# Side-chain choices for a nanobody against a YCII-related domain

How does a binder grip a surface built largely of strands, where greasy side chains and proline rings lie among charged and polar groups? It has to cover the former without stranding the latter away from water. That is the problem posed by our target, a YCII-related domain-containing protein.

Here is the target: METLYVVQSFHEVDGAVLPEKPVLHGMEEFARQRGEQLATQCEGVLVYAQGADTDRGEYSDPVILAKYGRVPDLQQQSLCDCF

And here is the starting nanobody: QVQLVESGGGLVQPGGSLRLSCAASGFGSLGIIVLYMGWFRQAPGQGLEAVAAILIATGSTYYADSVKGRFTISRDNSKNTLYLQMNSLRAEDTAVYYCAAFAADLDGDLEAYDYWGQGTLVTVSS

The two are predicted to dock like this:
Amino acid sequence: METLYVVQSFHEVDGAVLPEKPVLHGMEEFARQRGEQLATQCEGVLVYAQGADTDRGEYSDPVILAKYGRVPDLQQQSLCDCF
Amino acid sequence: QVQLVESGGGLVQPGGSLRLSCAASGFGSLGIIVLYMGWFRQAPGQGLEAVAAILIATGSTYYADSVKGRFTISRDNSKNTLYLQMNSLRAEDTAVYYCAAFAADLDGDLEAYDYWGQGTLVTVSS
């Protein structure tokens, strides 16, 4: 199991907020610092941890570490649960 | 080898609908984790424009204002196919549409890389 720390920035295009190319870190502290830096320059920033089990091809649930500015509402993708 | 293959483009009248598909393969077997996927378009003589994106970790979706309310990005539960449902199409939606994935190699240098399909042409015309 490996963990990636993702800094996802967002920019504004014609009133909409869209993701940019993410920045990756191997350590949480660096990702948090980068997120703080980018927060002053971007419309929004989401910092999260993503685990992956490469042997099984499985991804853990993300752990949200920080949110800055305009990050569109988080929406978990769900199975079609008709109950 | 990583591959993204778009399909579903074609000729449609204004007000019509199309559904684009993007079949993704090769990412998991190469240890490449997809962080987000999106649709981009390029009209003749124009630059590349971001249309819609979906963040894989959270399922959150993002849209350009020009398509908000008309286009819907989605991914199937198997996570192998990205879709773009395009409704209420207009002449200005005419473009080559590209699927893209932004991903990290877990065994690599912690750099995000972009992967692109070949494009599928959408023409909205009477």
């Amino acid at each position: 199991m490996e963990t990636l720390y993702v800094v996802q920035s967002f920019h504004e295009v014609d009133g909409a907020v869209l993701p940019e190319k993410p920045v990756l870190h191997g350590m949480e502290e660096f990702a948090r610092q980068r997120g703080e830096q980018l927060a002053t320059q971007c419309e929004g920033v989401l910092v999260y941890a993503q685990g992956a089990d490469t042997d099984r091809g499985e991804y853990s649930d993300p752990v949200i570490l920080a949110k800055y500015g305009r990050v569109p509402d988080l929406q978990q993708q769900s199975l079609c649960d008709c109950f | 080898q990583v591959q993204l293959v778009e399909s579903g483009g074609g000729l449609v009248q204004p007000g019509g609908s199309l559904r684009l598909s993007c079949a993704a393969s090769g990412f998991g077997s190469l240890g490449i984790i997809v962080l987000y996927m999106g649709w981009f378009r390029q009209a003749p003589g124009q630059g590349l424009e971001a249309v819609a994106a979906i963040l894989i970790a959270t399922g959150s979706t993002y849209y350009a204002d020009s398509v908000k309310g008309r286009f819907t990005i989605s991914r199937d539960n198997s996570k192998n196919t990205l879709y773009l449902q395009m409704n209420s199409l207009r002449a200005e939606d005419t473009a080559v549409y590209y699927c893209a994935a932004f991903a990290a190699d877990l065994d690599g240098d912690l750099e995000a890389y972009d992967y692109w399909g070949q494009g599928t042409l959408v023409t909205v015309s009477s």

Every structure and binding effect we discuss is computed, not measured. Residues are numbered sequentially along each chain, without an antibody scheme. Each design makes one mutation in the best nanobody so far, which we call the template, and is compared with it.

1. We begin in CDR1 with Leu35 to Thr, and the predicted direction for binding is steeply downward. Leucine rests against the target's Val6, Pro22 and Leu24, whereas with threonine the complex cannot be modelled reliably. A shorter, more polar side chain probably covers this hydrophobic patch poorly.

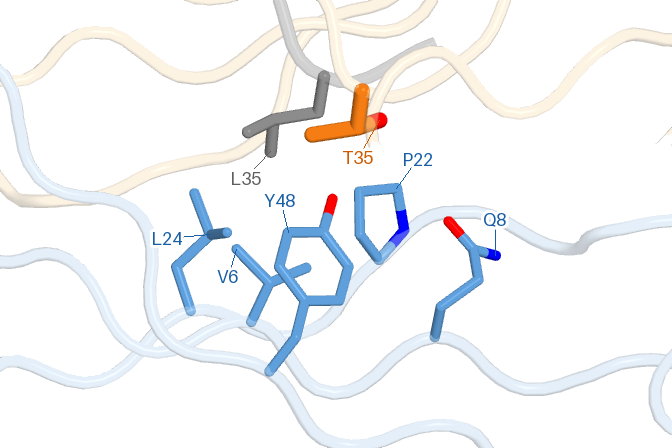
Leu35 to Thr, with the old side chain gray, the new one orange, and target residues including Val6, Pro22 and Leu24 blue. These views use one predicted model apiece and draw its polar contacts as dashes; a bond that most other predictions lack is treated as absent in the text.

2. Basically, Leu106 to Trp in CDR3 leaves predicted binding about where it was. Leucine contacts the target's Leu4 and Thr54. Tryptophan keeps both, reaches Thr3, Gly51 and Ala52, and hydrogen-bonds to Glu2, while binder Asp65 loses target Ala16. The wider footprint brings no evident gain, so leucine stays.

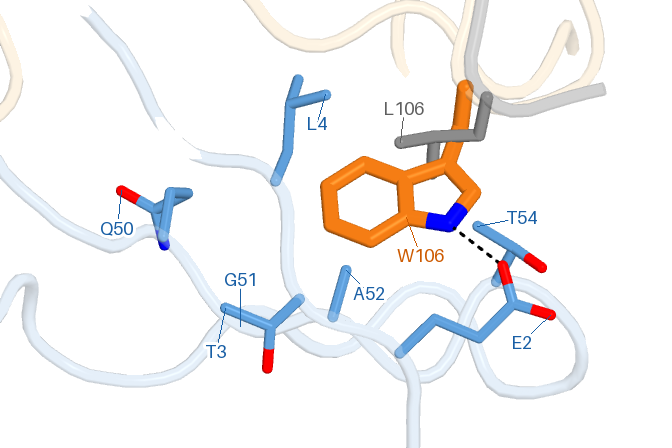
Leu106 to Trp, with target Glu2, Leu4 and Thr54.

3. For Ala112 to Leu, also in CDR3, the computed change in binding is a decrease. Alanine sits against the target's Lys21, Pro22 and Leu24, and its backbone hydrogen-bonds to Lys21. Leucine yields no trustworthy pose, perhaps because it is too bulky where the chains approach so closely.

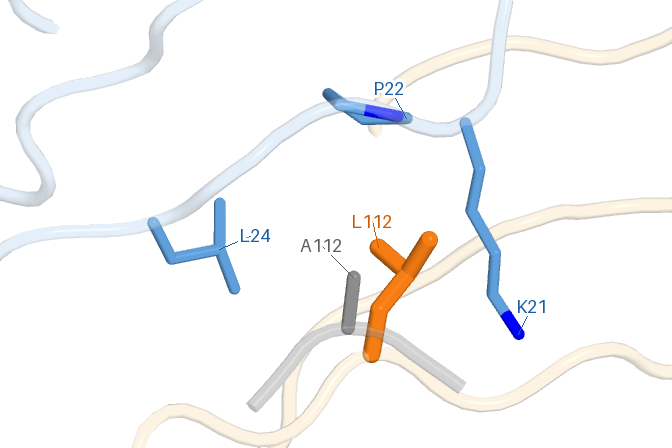
Ala112 to Leu, with target Lys21, Pro22 and Leu24.

4. The Ser60 to Gly mutation in CDR2 is predicted to be roughly neutral. Serine hydrogen-bonds to the backbone of target Asp73, while glycine only grazes Pro72 and Leu74. That bond seems to add little, perhaps because water can replace it. We keep serine.

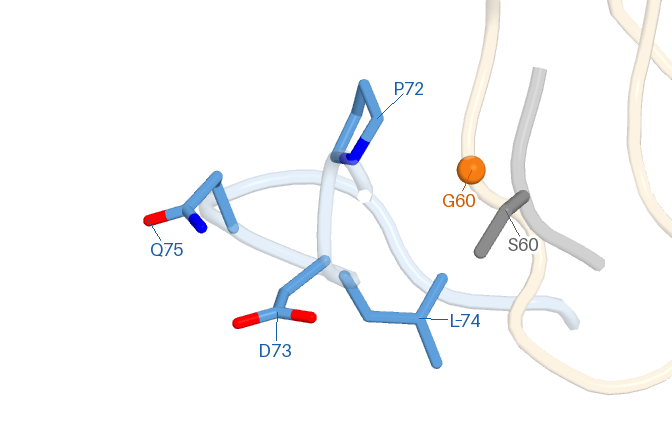
Ser60 to Gly, with target Pro72, Asp73 and Leu74.

5. Versus the template, Tyr36 to Gly in CDR1 is expected to bind worse. Tyrosine lies against the target's Gln8, Pro19, Glu20 and Pro22 and hydrogen-bonds to the Glu20 backbone. With glycine the binder's placement is uncertain; removing the ring probably leaves a gap and may loosen the backbone.

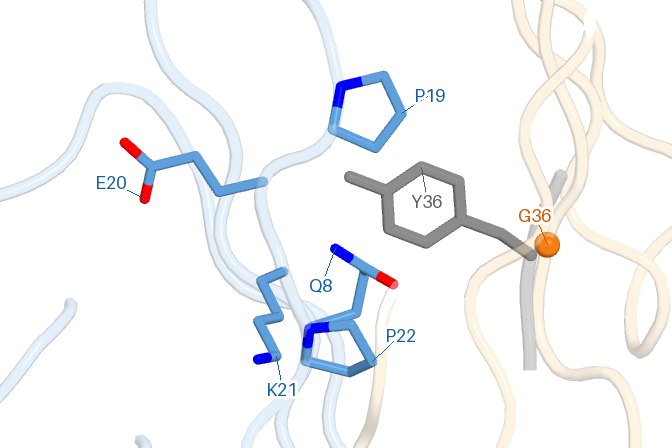
Tyr36 to Gly, with target Gln8, Pro19, Glu20 and Pro22.

6. With Ala112 to Val, the modelled interaction is favoured. Valine keeps the backbone hydrogen bond and the same target neighbours, Lys21, Pro22 and Leu24, and plausibly fills the space between them more snugly. Although binder Tyr36 loses target Gln8 and binder Asp65 loses target Gly15, this design becomes the template.

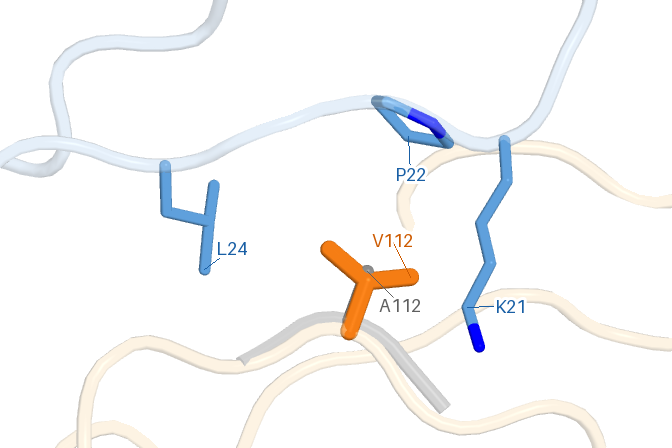
Ala112 to Val, with target Lys21, Pro22 and Leu24.

7. Take Phe102 to Gln in CDR3: predicted binding heads downward. Phenylalanine only brushes the target's Lys21 and Pro22, and glutamine settles against Lys21. Binder Leu55 gains target Phe10, but binder Tyr36 loses its packing against target Glu20 and Pro22, plus the hydrogen bond it makes in this template to the Pro19 backbone. The ring at 102 may matter more than its light contacts suggest.

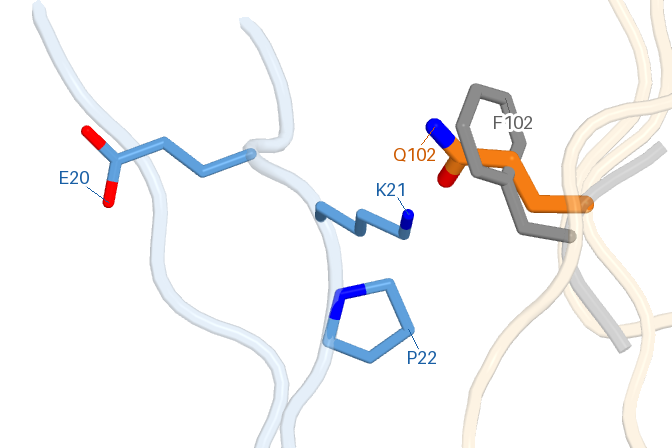
Phe102 to Gln, with target Glu20, Lys21 and Pro22.

8. In essence, Gly31 to Thr in CDR1 pushes computed binding neither way. Glycine skims target Thr54, and threonine finds no lasting partner. Binder Ile33 gains target Gln50, while binder Leu35 and Leu106 lose target Leu24 and Thr54, respectively. The position looks peripheral, and glycine stays.

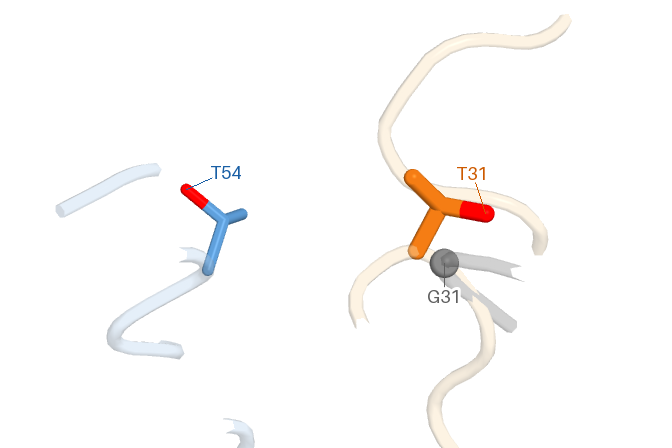
Gly31 to Thr, with target Thr54.

9. For Leu35 to Trp, the prediction is a large decrease in binding. The template's leucine touches target Pro22 and Leu24, and tryptophan gives no dependable structure of the complex. Since threonine also fares badly, we can infer that this patch wants a hydrophobic side chain of moderate size.

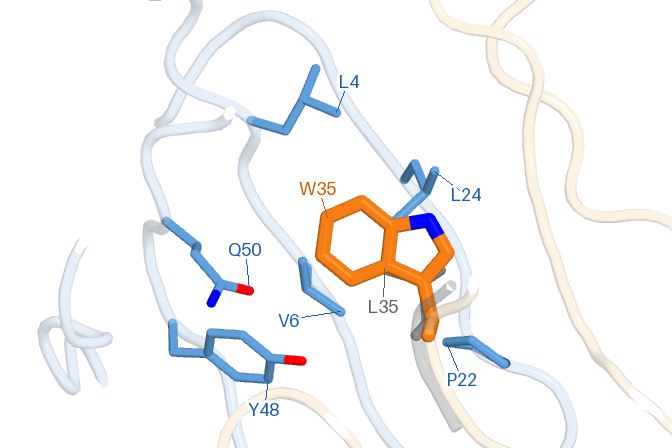
Leu35 to Trp, with target Val6, Pro22 and Leu24.

10. The Tyr113 to Asn mutation in CDR3 is about neutral for modelled binding. Either residue makes only glancing contact with target Lys21, so this ring apparently contributes little to the interface. The template is unchanged.

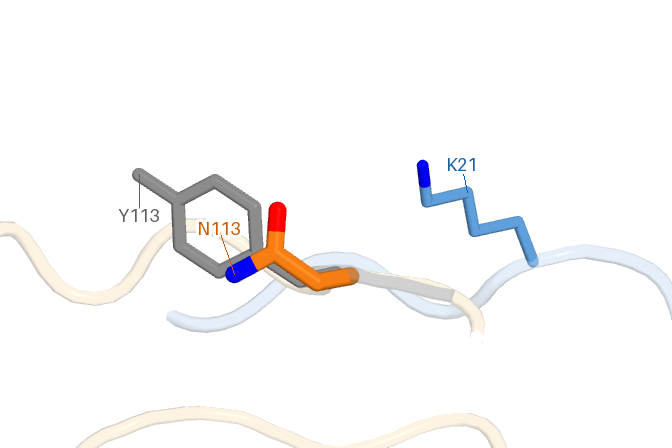
Tyr113 to Asn, with target Lys21.

11. Compared with the template, Asp107 to Thr in CDR3 is predicted to bind about equally well. Aspartate sits near the like charge of target Glu2, whereas threonine has no persistent contact. Binder Ile33 gains target Gln50, and binder Leu35 loses target Leu24. Any repulsion may already be screened by water, and aspartate stays.

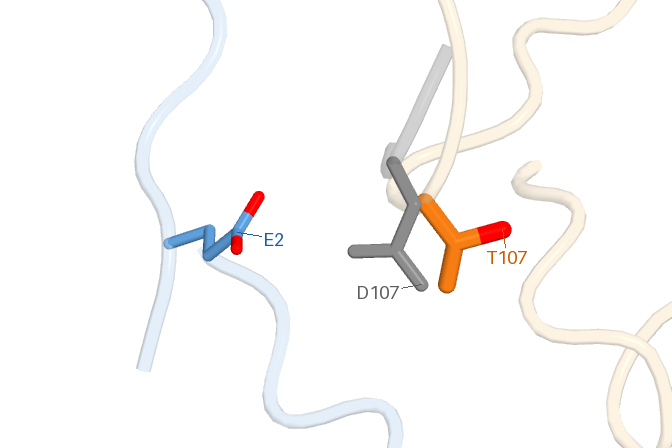
Asp107 to Thr, with target Glu2.

12. With Val112 to Ile, the computed interaction is disfavoured. Isoleucine retains valine's contacts, but its neighbours change. Binder Leu35 trades target Leu24 for Val6, binder Tyr36 loses its hydrogen bond to target Pro19, and binder Asp114 loses its salt bridge to target Lys21. One extra carbon may be enough to crowd this region.

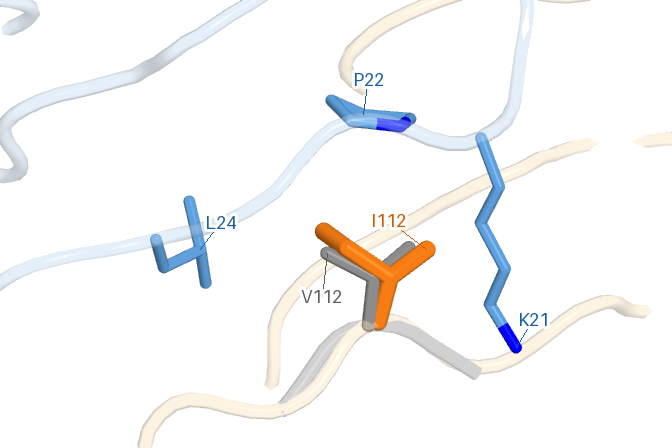
Val112 to Ile, with target Lys21, Pro22 and Leu24.

13. Take Phe102 to Tyr: predicted binding heads upward. Where phenylalanine hardly reaches the target's Lys21 and Pro22, tyrosine packs against both, and aromatic rings generally suit proline and the carbon chain of lysine. Binder Tyr36 loses the same contacts as with Gln102, so those losses cannot explain the opposite outcomes. Firmer ring packing is a likelier reason, and Tyr102 joins Val112 in the template.

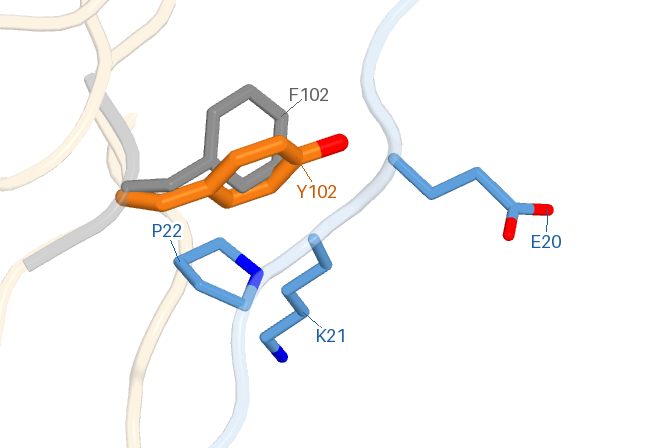
Phe102 to Tyr, with target Glu20, Lys21 and Pro22.

14. Put simply, Tyr62 to Lys in CDR2 drives expected binding sharply down. Tyrosine nestles against the target's Phe10, Pro19 and Pro72, while lysine leaves the binding mode unresolved. A flexible, charged chain is presumably a poor partner for these nonpolar rings.

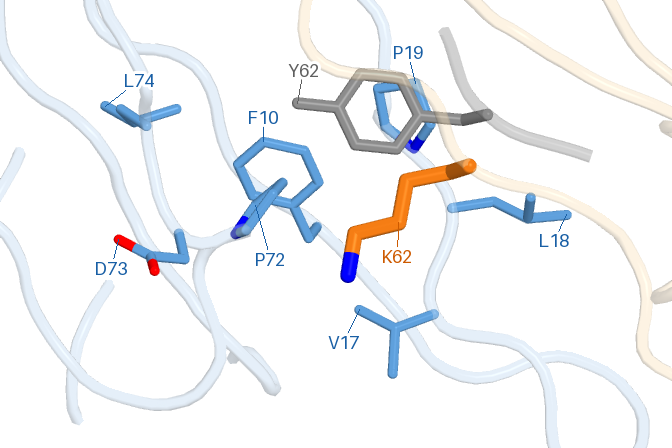
Tyr62 to Lys, with target Phe10, Pro19 and Pro72.

15. For Leu55 to Glu, also in CDR2, the computed effect is a large loss of binding. Leucine contacts the target's Gln8 and Pro19, and no convincing arrangement emerges with glutamate. The likely cost is burying a carboxylate without a positive partner.

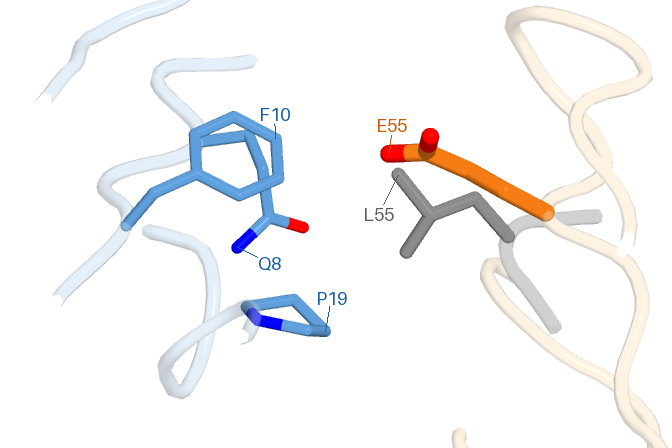
Leu55 to Glu, with target Gln8, Phe10 and Pro19.

16. The Thr58 to Phe mutation in CDR2 is predicted to help binding. In the template, threonine just grazes the target's Pro62 and Gln77. Phenylalanine reaches across Leu46, Tyr48, Pro62, Ile64 and Leu74, apparently covering a hydrophobic patch that threonine leaves largely unused. We carry Phe58 forward.

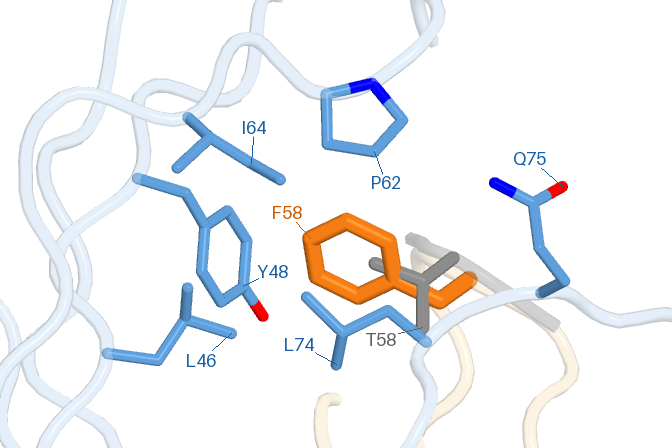
Thr58 to Phe, with target Leu46, Tyr48, Pro62, Ile64 and Leu74.

17. With Val112 to Trp, the modelled interaction is strongly disfavoured. Tryptophan still touches the target's Lys21, Pro22 and Leu24, but the backbone hydrogen bond disappears. Binder Leu35 loses target Pro22, and binder Ile33 swaps target Leu4 for Gln50. The large ring probably wedges the backbones apart.

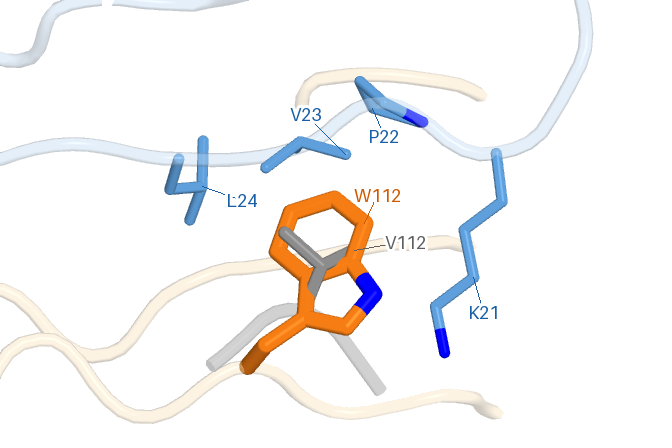
Val112 to Trp, with target Lys21, Pro22 and Leu24.

18. Against the template, Tyr62 to Leu is expected to bind far worse. Leucine keeps target Pro19 and Pro72 but misses Phe10. Binder Tyr36 regains its hydrogen bond and packing, while binder Leu55, Asp65 and Asp114 lose their respective links to target Gln8, Ala16 and Lys21. Together with the lysine result, this suggests that position 62 needs an aromatic ring's reach and shape.

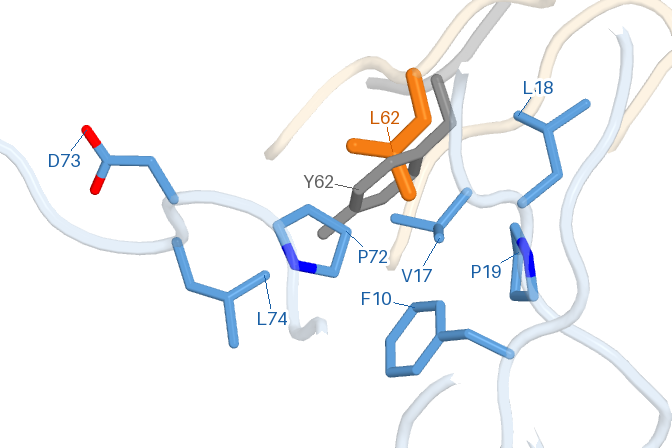
Tyr62 to Leu, with target Phe10, Pro19 and Pro72.

The best design overall combines Ala112 to Val, Phe102 to Tyr and Thr58 to Phe. It is predicted to bind far better than the start, and its interface is modelled with confidence.

Here is its sequence: QVQLVESGGGLVQPGGSLRLSCAASGFGSLGIIVLYMGWFRQAPGQGLEAVAAILIAFGSTYYADSVKGRFTISRDNSKNTLYLQMNSLRAEDTAVYYCAAYAADLDGDLEVYDYWGQGTLVTVSS

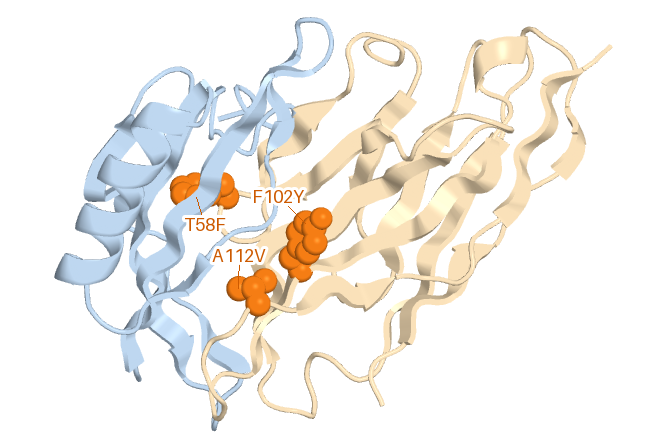
The final complex, with the target pale blue, the binder pale orange, and side chains that differ from the start as orange spheres.

So what does this target want? The predictions favour aromatic rings at three binder positions: Phe58 on the target's hydrophobic patch around Tyr48, Tyr62 against its Phe10, Pro19 and Pro72, and Tyr102 against its Lys21 and Pro22. They also favour keeping the binder's Leu35, Tyr36 and Leu55. At binder position 112, valine is the best size tried, preserving both its own backbone hydrogen bond and the Asp114 salt bridge to target Lys21.

Binder positions 31, 60, 106, 107 and 113 each tolerate the one mutation tried, without predicted gain. What the predictions tell us to avoid is charge at 55 or 62, losing the ring at 36, 62 or 102, a small polar or very bulky residue at 35, and anything larger than valine at 112.